Q: The target is an acyl carrier protein from Bacteroidota: MERNEIQLIVNGFLVEEFEINENLINPEARLIEDLGISSLDFVDIVVIIEKEFGFKVKREEITQIRTLKDMYVYIENRI

The starting binder is a nanobody: QVQLVETGGGLVQPGGSLRLSCTASGFGTFIRYWYWVRQAPGKGLEWLSEINLVGSSISYADSVKGRFTISRDNAKNTLYLQMNSLQPDDTAVYFCAKERSLLRSLSIENFYWGQGTQVTVSS

Co-folded model of the target and the binder:
Amino acid sequence: MERNEIQLIVNGFLVEEFEINENLINPEARLIEDLGISSLDFVDIVVIIEKEFGFKVKREEITQIRTLKDMYVYIENRI
Amino acid sequence: QVQLVETGGGLVQPGGSLRLSCTASGFGTFIRYWYWVRQAPGKGLEWLSEINLVGSSISYADSVKGRFTISRDNAKNTLYLQMNSLQPDDTAVYFCAKERSLLRSLSIENFYWGQGTQVTVSS
């Protein structure tokens, strides 16, 4: 799966499930500060990532995911 | 307002082929999981096939494996079902469906539905 396909899947569920304004979506966007993603949203995001990409997210790895680009890289390295 | 519209149904002889289309409008994003479902006369729903956004995940019910092929064209917001080797027991109304949320159960209430297109396989 290529980076652009990962971006399509991730951006798609952020807009649809979390109602993120697609105009705010760019790789440099900070998940909490720029997109308004809460700690509770992260629980749901992990569920969706595991369902969409077929790997288990480790709790200790979540702290490295601060921007949208970090999320793309995290997924890319594990599939 | 969101809408799914199926087309391409009709009458076909056993052994024949049909291609169904489902066009989506009003969703604001590409459909992430798209489904084909059918209902034969007097029967419940049979979930036939599923495709994800990028086409990397595709599944089929055993009853149609090898005969039916799901595909999608994201530029046209259109889902397809190529049906080959049709038999009389494939006679049904065919629906396309989209999940409302991946965070909800897979109950009927968690889907948007088209109106359906009739497929009749008869000699």
């Amino acid at each position: 799966m290529e980076r652009n396909e990962i971006q399509l899947i991730v951006n798609g569920f952020l807009v649809e499930e979390f109602e993120i304004n697609e105009n705010l979506i760019n790789p440099e966007a900070r998940l909490i500060e720029d997109l308004g993603i809460s700690s509770l949203d992260f629980v749901d995001i992990v569920v969706i990532i595991e369902k969409e990409f077929g790997f288990k997210v480790k709790r200790e790895e979540i702290t490295q995911i601060r921007t949208l680009k970090d999320m793309y890289v995290y997924i890319e390295n594990r599939i | 307002q969101v809408q799914l519209v199926e087309t391409g149904g009709g009458l076909v002889q056993p052994g024949g082929s049909l291609r169904l289309s489902c066009t989506a409008s009003g969703f604001g994003t590409f459909i992430r999981y798209w489904y084909w479902v059918r209902q034969a006369p007097g029967k419940g729903l049979e979930w036939l096939s599923e495709i994800n956004l990028v086409g990397s995940s595709i599944s089929y019910a055993d009853s149609v494996k090898g005969r039916f092929t799901i595909s999608r064209d994201n530029a046209k917001n259109t889902l397809y079902l190529q049906m080959n080797s049709l038999q009389p027991d494939d006679t049904a109304v065919y629906f396309c469906a989209k999940e409302r949320s991946l965070l909800r159960s897979l109950s009927i209430e968690n889907f948007y539905w088209g109106q359906g297109t009739q497929v009749t396989v008869s000699s």

Where do they meet?

A: On a largely helical, acidic surface. Numbering runs sequentially along each chain, without an antibody scheme. The binder's CDR1 loop sends R32 into salt bridges with target E16, E17 and E52. CDR2 rests against target E5, L8 and I9, while CDR3 reaches target E16, E17, D44, V47 and I48. All structures and binding changes here are computed, and none has been checked by measurement.

Q: What does Y33N in CDR1 do?

A: Predicted affinity is lower. The tyrosine lies against target E52 and hydrogen-bonds to it. With asparagine the binder cannot be placed reliably, so its contacts are unknown, but a short amide probably cannot replace the ring's reach and surface.

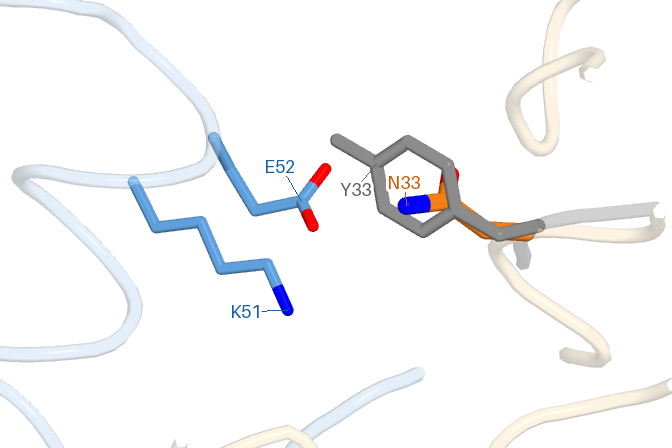
Y33N beside target K51 and E52, with the old side chain gray, the new one orange and target residues blue. These views use one predicted model apiece and draw its polar contacts as dashes; the discussion ignores those that don't recur across predictions.

Q: And V54N, in CDR2?

A: It comes out far behind the starting design in the prediction. Valine sits against target E5 and I9, whereas the variant's pose is uncertain. A polar amide plausibly suits the greasy side chain of target I9 poorly.

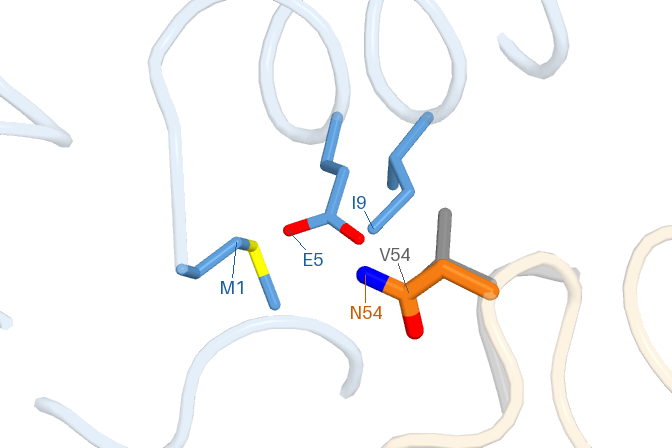
V54N laid onto the earlier design's pose, near target M1, E5 and I9.

Q: What about Y33W+S57K, spanning CDR1 and CDR2?

A: Predicted affinity is much higher, and this becomes the working design. Tryptophan keeps the hydrogen bond to target E52. Lysine lies against target F53, where serine had no lasting contact, and binder L102 now touches target E52. Added packing may explain the gain, but neither edit can be credited alone.

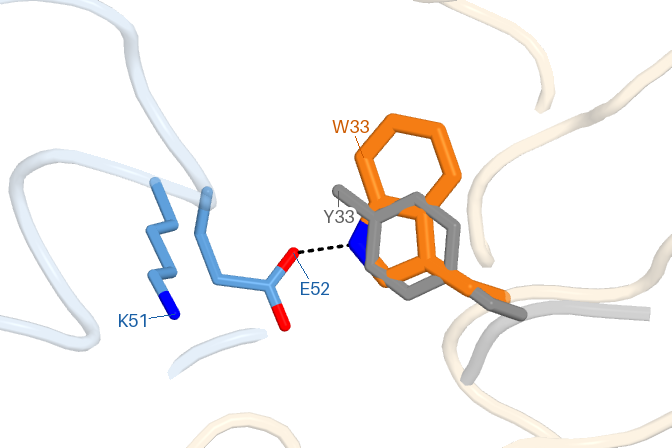
Y33W with target K51 and E52.

Q: How does L106F in CDR3 fare on top of that?

A: It comes out ahead in the prediction and joins the working design. Neither leucine nor phenylalanine touches the target consistently, so the contacts do not explain why.

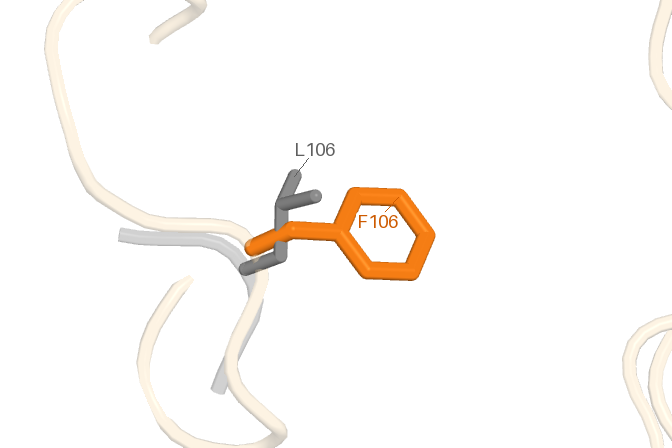
L106F, with no target residue close enough to draw.

Q: And E99R, in the same loop?

A: Predicted affinity is higher, so this edit is carried forward too. Glutamate had no stable contact, while arginine sits near target K51, a like charge that should repel it. However, binder W33, V54 and L102 gain packing against target E52, L8 and K51 respectively. That closer fit, or a more positive binder facing an acidic target, may outweigh the repulsion.

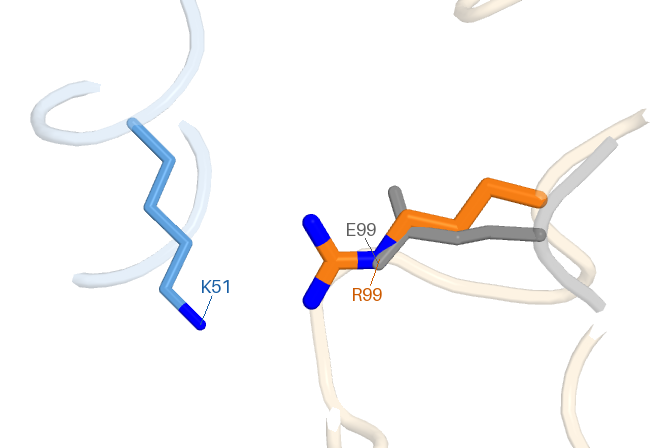
E99R near target K51.

Q: What happens with T29S in CDR1?

A: The prediction is about level, and the working design keeps threonine. Serine, a methyl group smaller, loses the contact with target V15, which suggests that this contact contributes little.

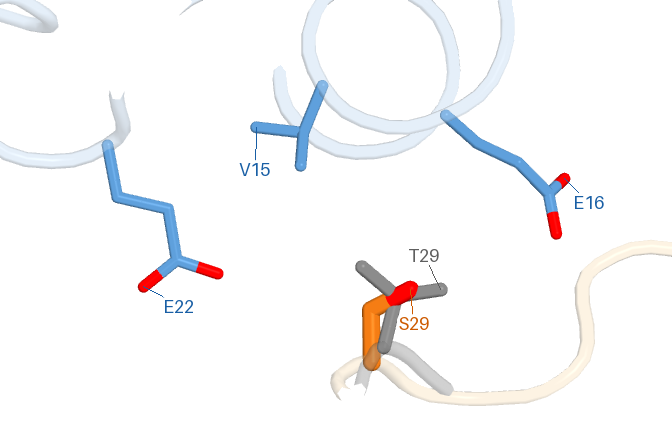
T29S with target V15, E16 and E22.

Q: How about R32Y+S101F, in CDR1 and CDR3?

A: That design falls far behind in the prediction and has no dependable pose. In the working design, R32 pairs with target E16, E17 and E52, and S101 hydrogen-bonds to target E17. Tyrosine lacks the charge and phenylalanine the hydroxyl, so either edit could be costly.

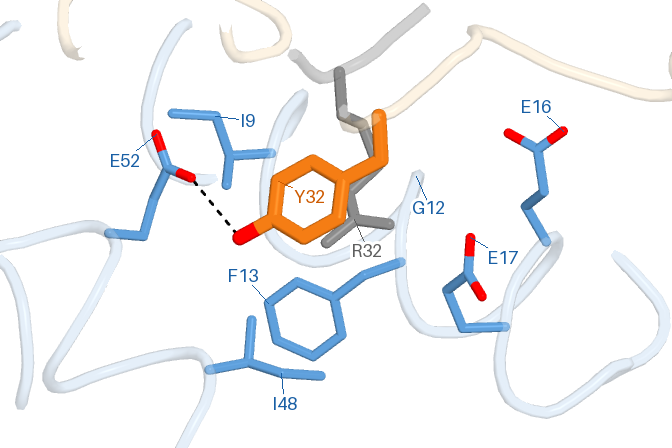
R32Y among target G12, F13, E16, E17 and E52.

Q: What does L102Y in CDR3 give?

A: Much lower predicted affinity. Leucine nestles against target I48, K51 and E52, with backbone hydrogen bonds to target E17 and K51. Tyrosine retains only the bond to E17 and the packing on K51, and binder R32 and V54 lose touch with target G12 and L8 respectively. The larger ring seems to fit poorly and shift the interface.

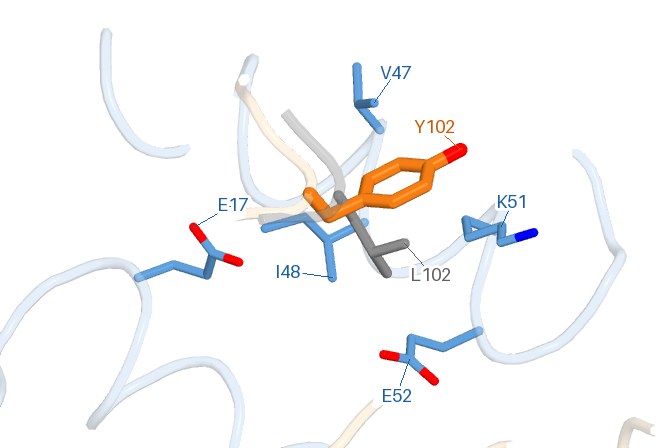
L102Y with target E17, I48, K51 and E52.

Q: And T29W, back in CDR1?

A: Predicted affinity is about the same, so threonine stays. Tryptophan spreads over target N11, G12, V15 and E22, where threonine meets only V15. A broader contact does not necessarily make a better design.

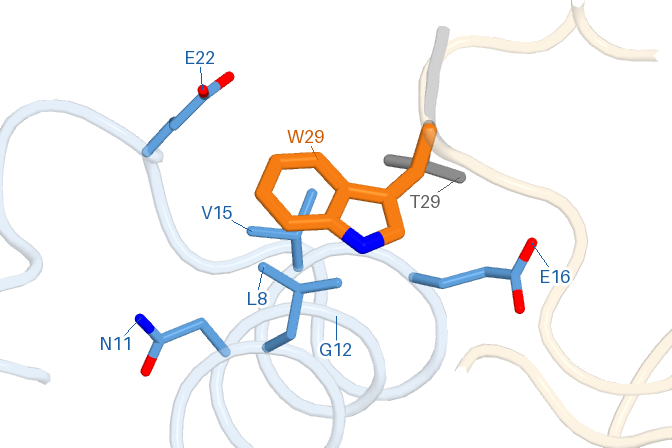
T29W near target N11, G12, V15 and E22.

Q: What about the adjacent CDR1 edits I31L+R32L?

A: They come out far behind in the prediction. Binder position 31 has no persistent contact with either side chain. Leucine at 32 still lies against target G12, F13 and E16, but arginine's salt bridges are gone, and a new contact between binder F30 and target G12 does not compensate. Lost charge pairing is the likely cause, though R32L is not isolated here.

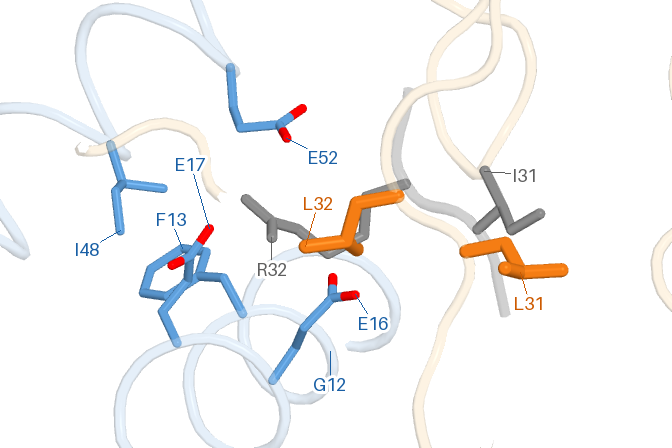
I31L+R32L with target G12, F13, E16, E17 and E52.

Q: How does R104L in CDR3 compare?

A: It roughly ties in the prediction and is not kept. Neither side chain engages the target steadily, so positive charge apparently does not help everywhere, even against an acidic protein.

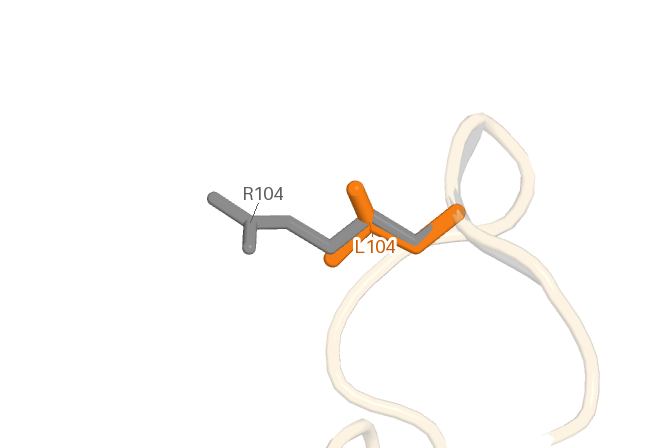
R104L, with no target residue within drawing range.

Q: And W33N in CDR1?

A: Predicted affinity is much lower. Tryptophan presses against target E52 and hydrogen-bonds to it, while asparagine only grazes it. Binder K57 also leaves target F53, although binder T29 picks up target E22 and binder F30 picks up target G12. Together with Y33N, this points to a preference for a large aromatic hydrogen-bond donor.

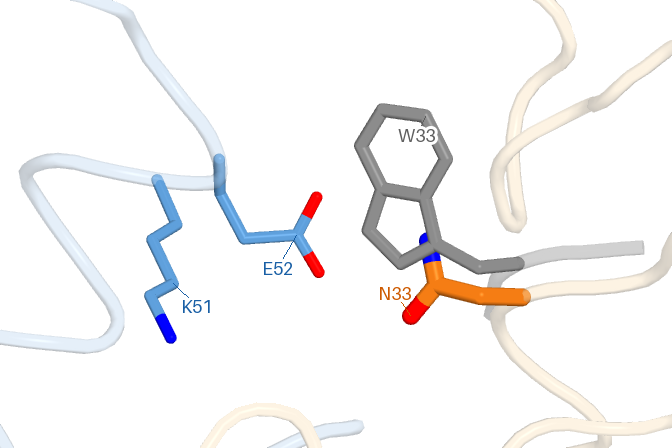
W33N beside target K51 and E52.

Q: What comes of V54L+S101G, in CDR2 and CDR3?

A: The prediction puts it far behind, with no trustworthy placement on the target. Valine fits against target E5, L8 and I9, and the longer leucine may crowd that spot. Glycine removes the serine hydroxyl available to target E17 and makes the loop more flexible. The two effects cannot be separated.

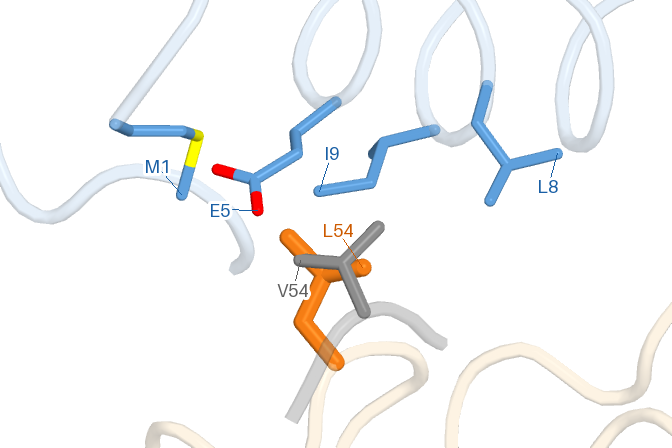
V54L with target M1, E5, L8 and I9.

Q: And N52S+R99Y, in those same loops?

A: Here predicted affinity is far lower. Binder N52 only brushes target I9, R99 lies near target K51, and neither replacement holds a contact. Binder R32, V54 and K57 also lose their packing against target G12, L8 and F53 respectively, so the harm may be indirect, through loop shape or lost charge.

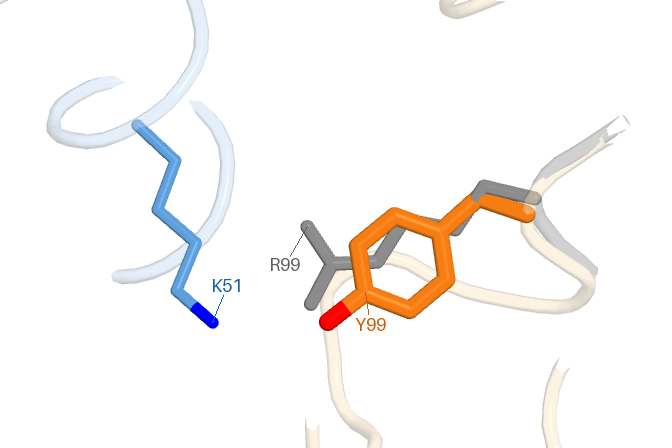
R99Y near target K51.

Q: What does L102N do in CDR3?

A: It comes out behind in the prediction. Asparagine keeps the backbone bond to target E17, still touches target K51 and adds a hydrogen bond to target E52. But it gives up leucine's packing on target I48 and E52 and the backbone bond to K51, while binder V54 loses target L8. As with tyrosine, a polar group seems a poor trade for leucine's snug hydrophobic fit.

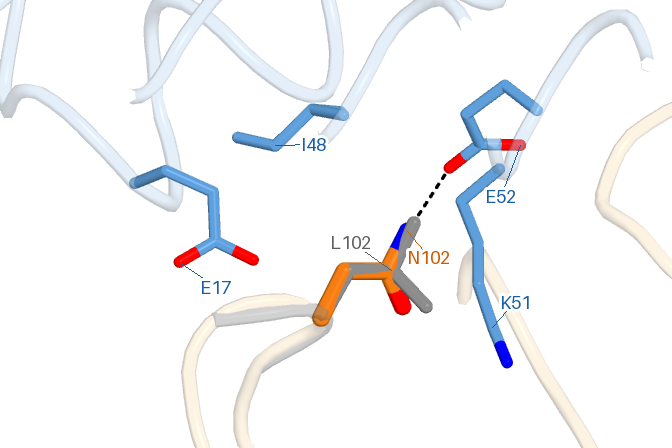
L102N among target E17, I48, K51 and E52.

Q: How about V54I+L103N, in CDR2 and CDR3?

A: Predicted affinity is much lower, and the pose is too uncertain to read. Binder L103 normally covers target D44, V47 and I48, a partly hydrophobic patch that asparagine probably suits badly. Isoleucine also adds bulk where valine meets target E5, L8 and I9, so either edit may contribute.

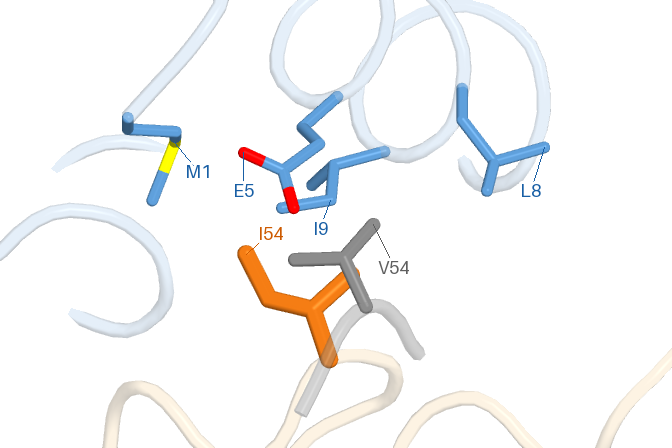
V54I near target M1, E5, L8 and I9.

Q: And W33R+I108P, in CDR1 and CDR3?

A: This design lands far behind in the prediction. Arginine replaces tryptophan's contacts with a salt bridge to target E52 and a hydrogen bond to the backbone of target K51. Binder position 108 has no regular contact before or after. Losing the ring may cost more than those bonds return, or proline may distort CDR3.

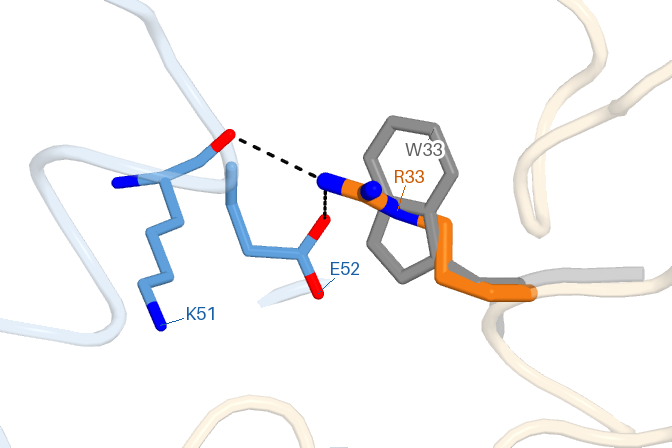
W33R with target K51 and E52.

Q: Which design is best overall?

A: The one carrying Y33W+S57K+E99R+L106F. Its predicted affinity is much higher than the starting design's, and its interface is modelled with confidence.

Its sequence is: QVQLVETGGGLVQPGGSLRLSCTASGFGTFIRWWYWVRQAPGKGLEWLSEINLVGSKISYADSVKGRFTISRDNAKNTLYLQMNSLQPDDTAVYFCAKRRSLLRSFSIENFYWGQGTQVTVSS

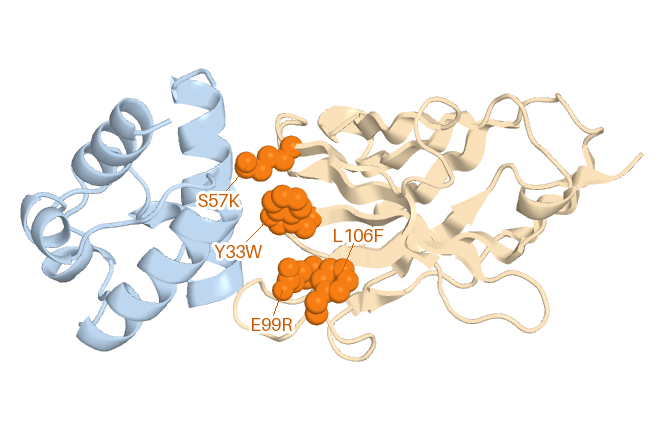
The whole final complex, with the target pale blue, the binder pale orange and side chains that differ from the start as orange spheres.

Q: What does this target want from a binder?

A: The predictions favor positive charge placed against the target's glutamates, with close packing around it. Binder R32 bridges target E16, E17 and E52, supported by binder K98 at E16 and S101 at E17. Binder position 33 does best with an aromatic donor facing target E52, and the favored design combines tryptophan there with K57 against target F53. Aliphatic side chains supply much of the packing: binder L53 and V54 on target L8 and I9, and binder L102 and L103 around target I48. Binder R99 and F106 help for less clear reasons, while positions 29 and 104 tolerate the edits tried.

The predictions disfavor asparagine at binder positions 33, 54 and 102, and tyrosine at 102. They also argue against replacing binder R32, S101 or L103, or enlarging V54, although that evidence comes only from paired edits.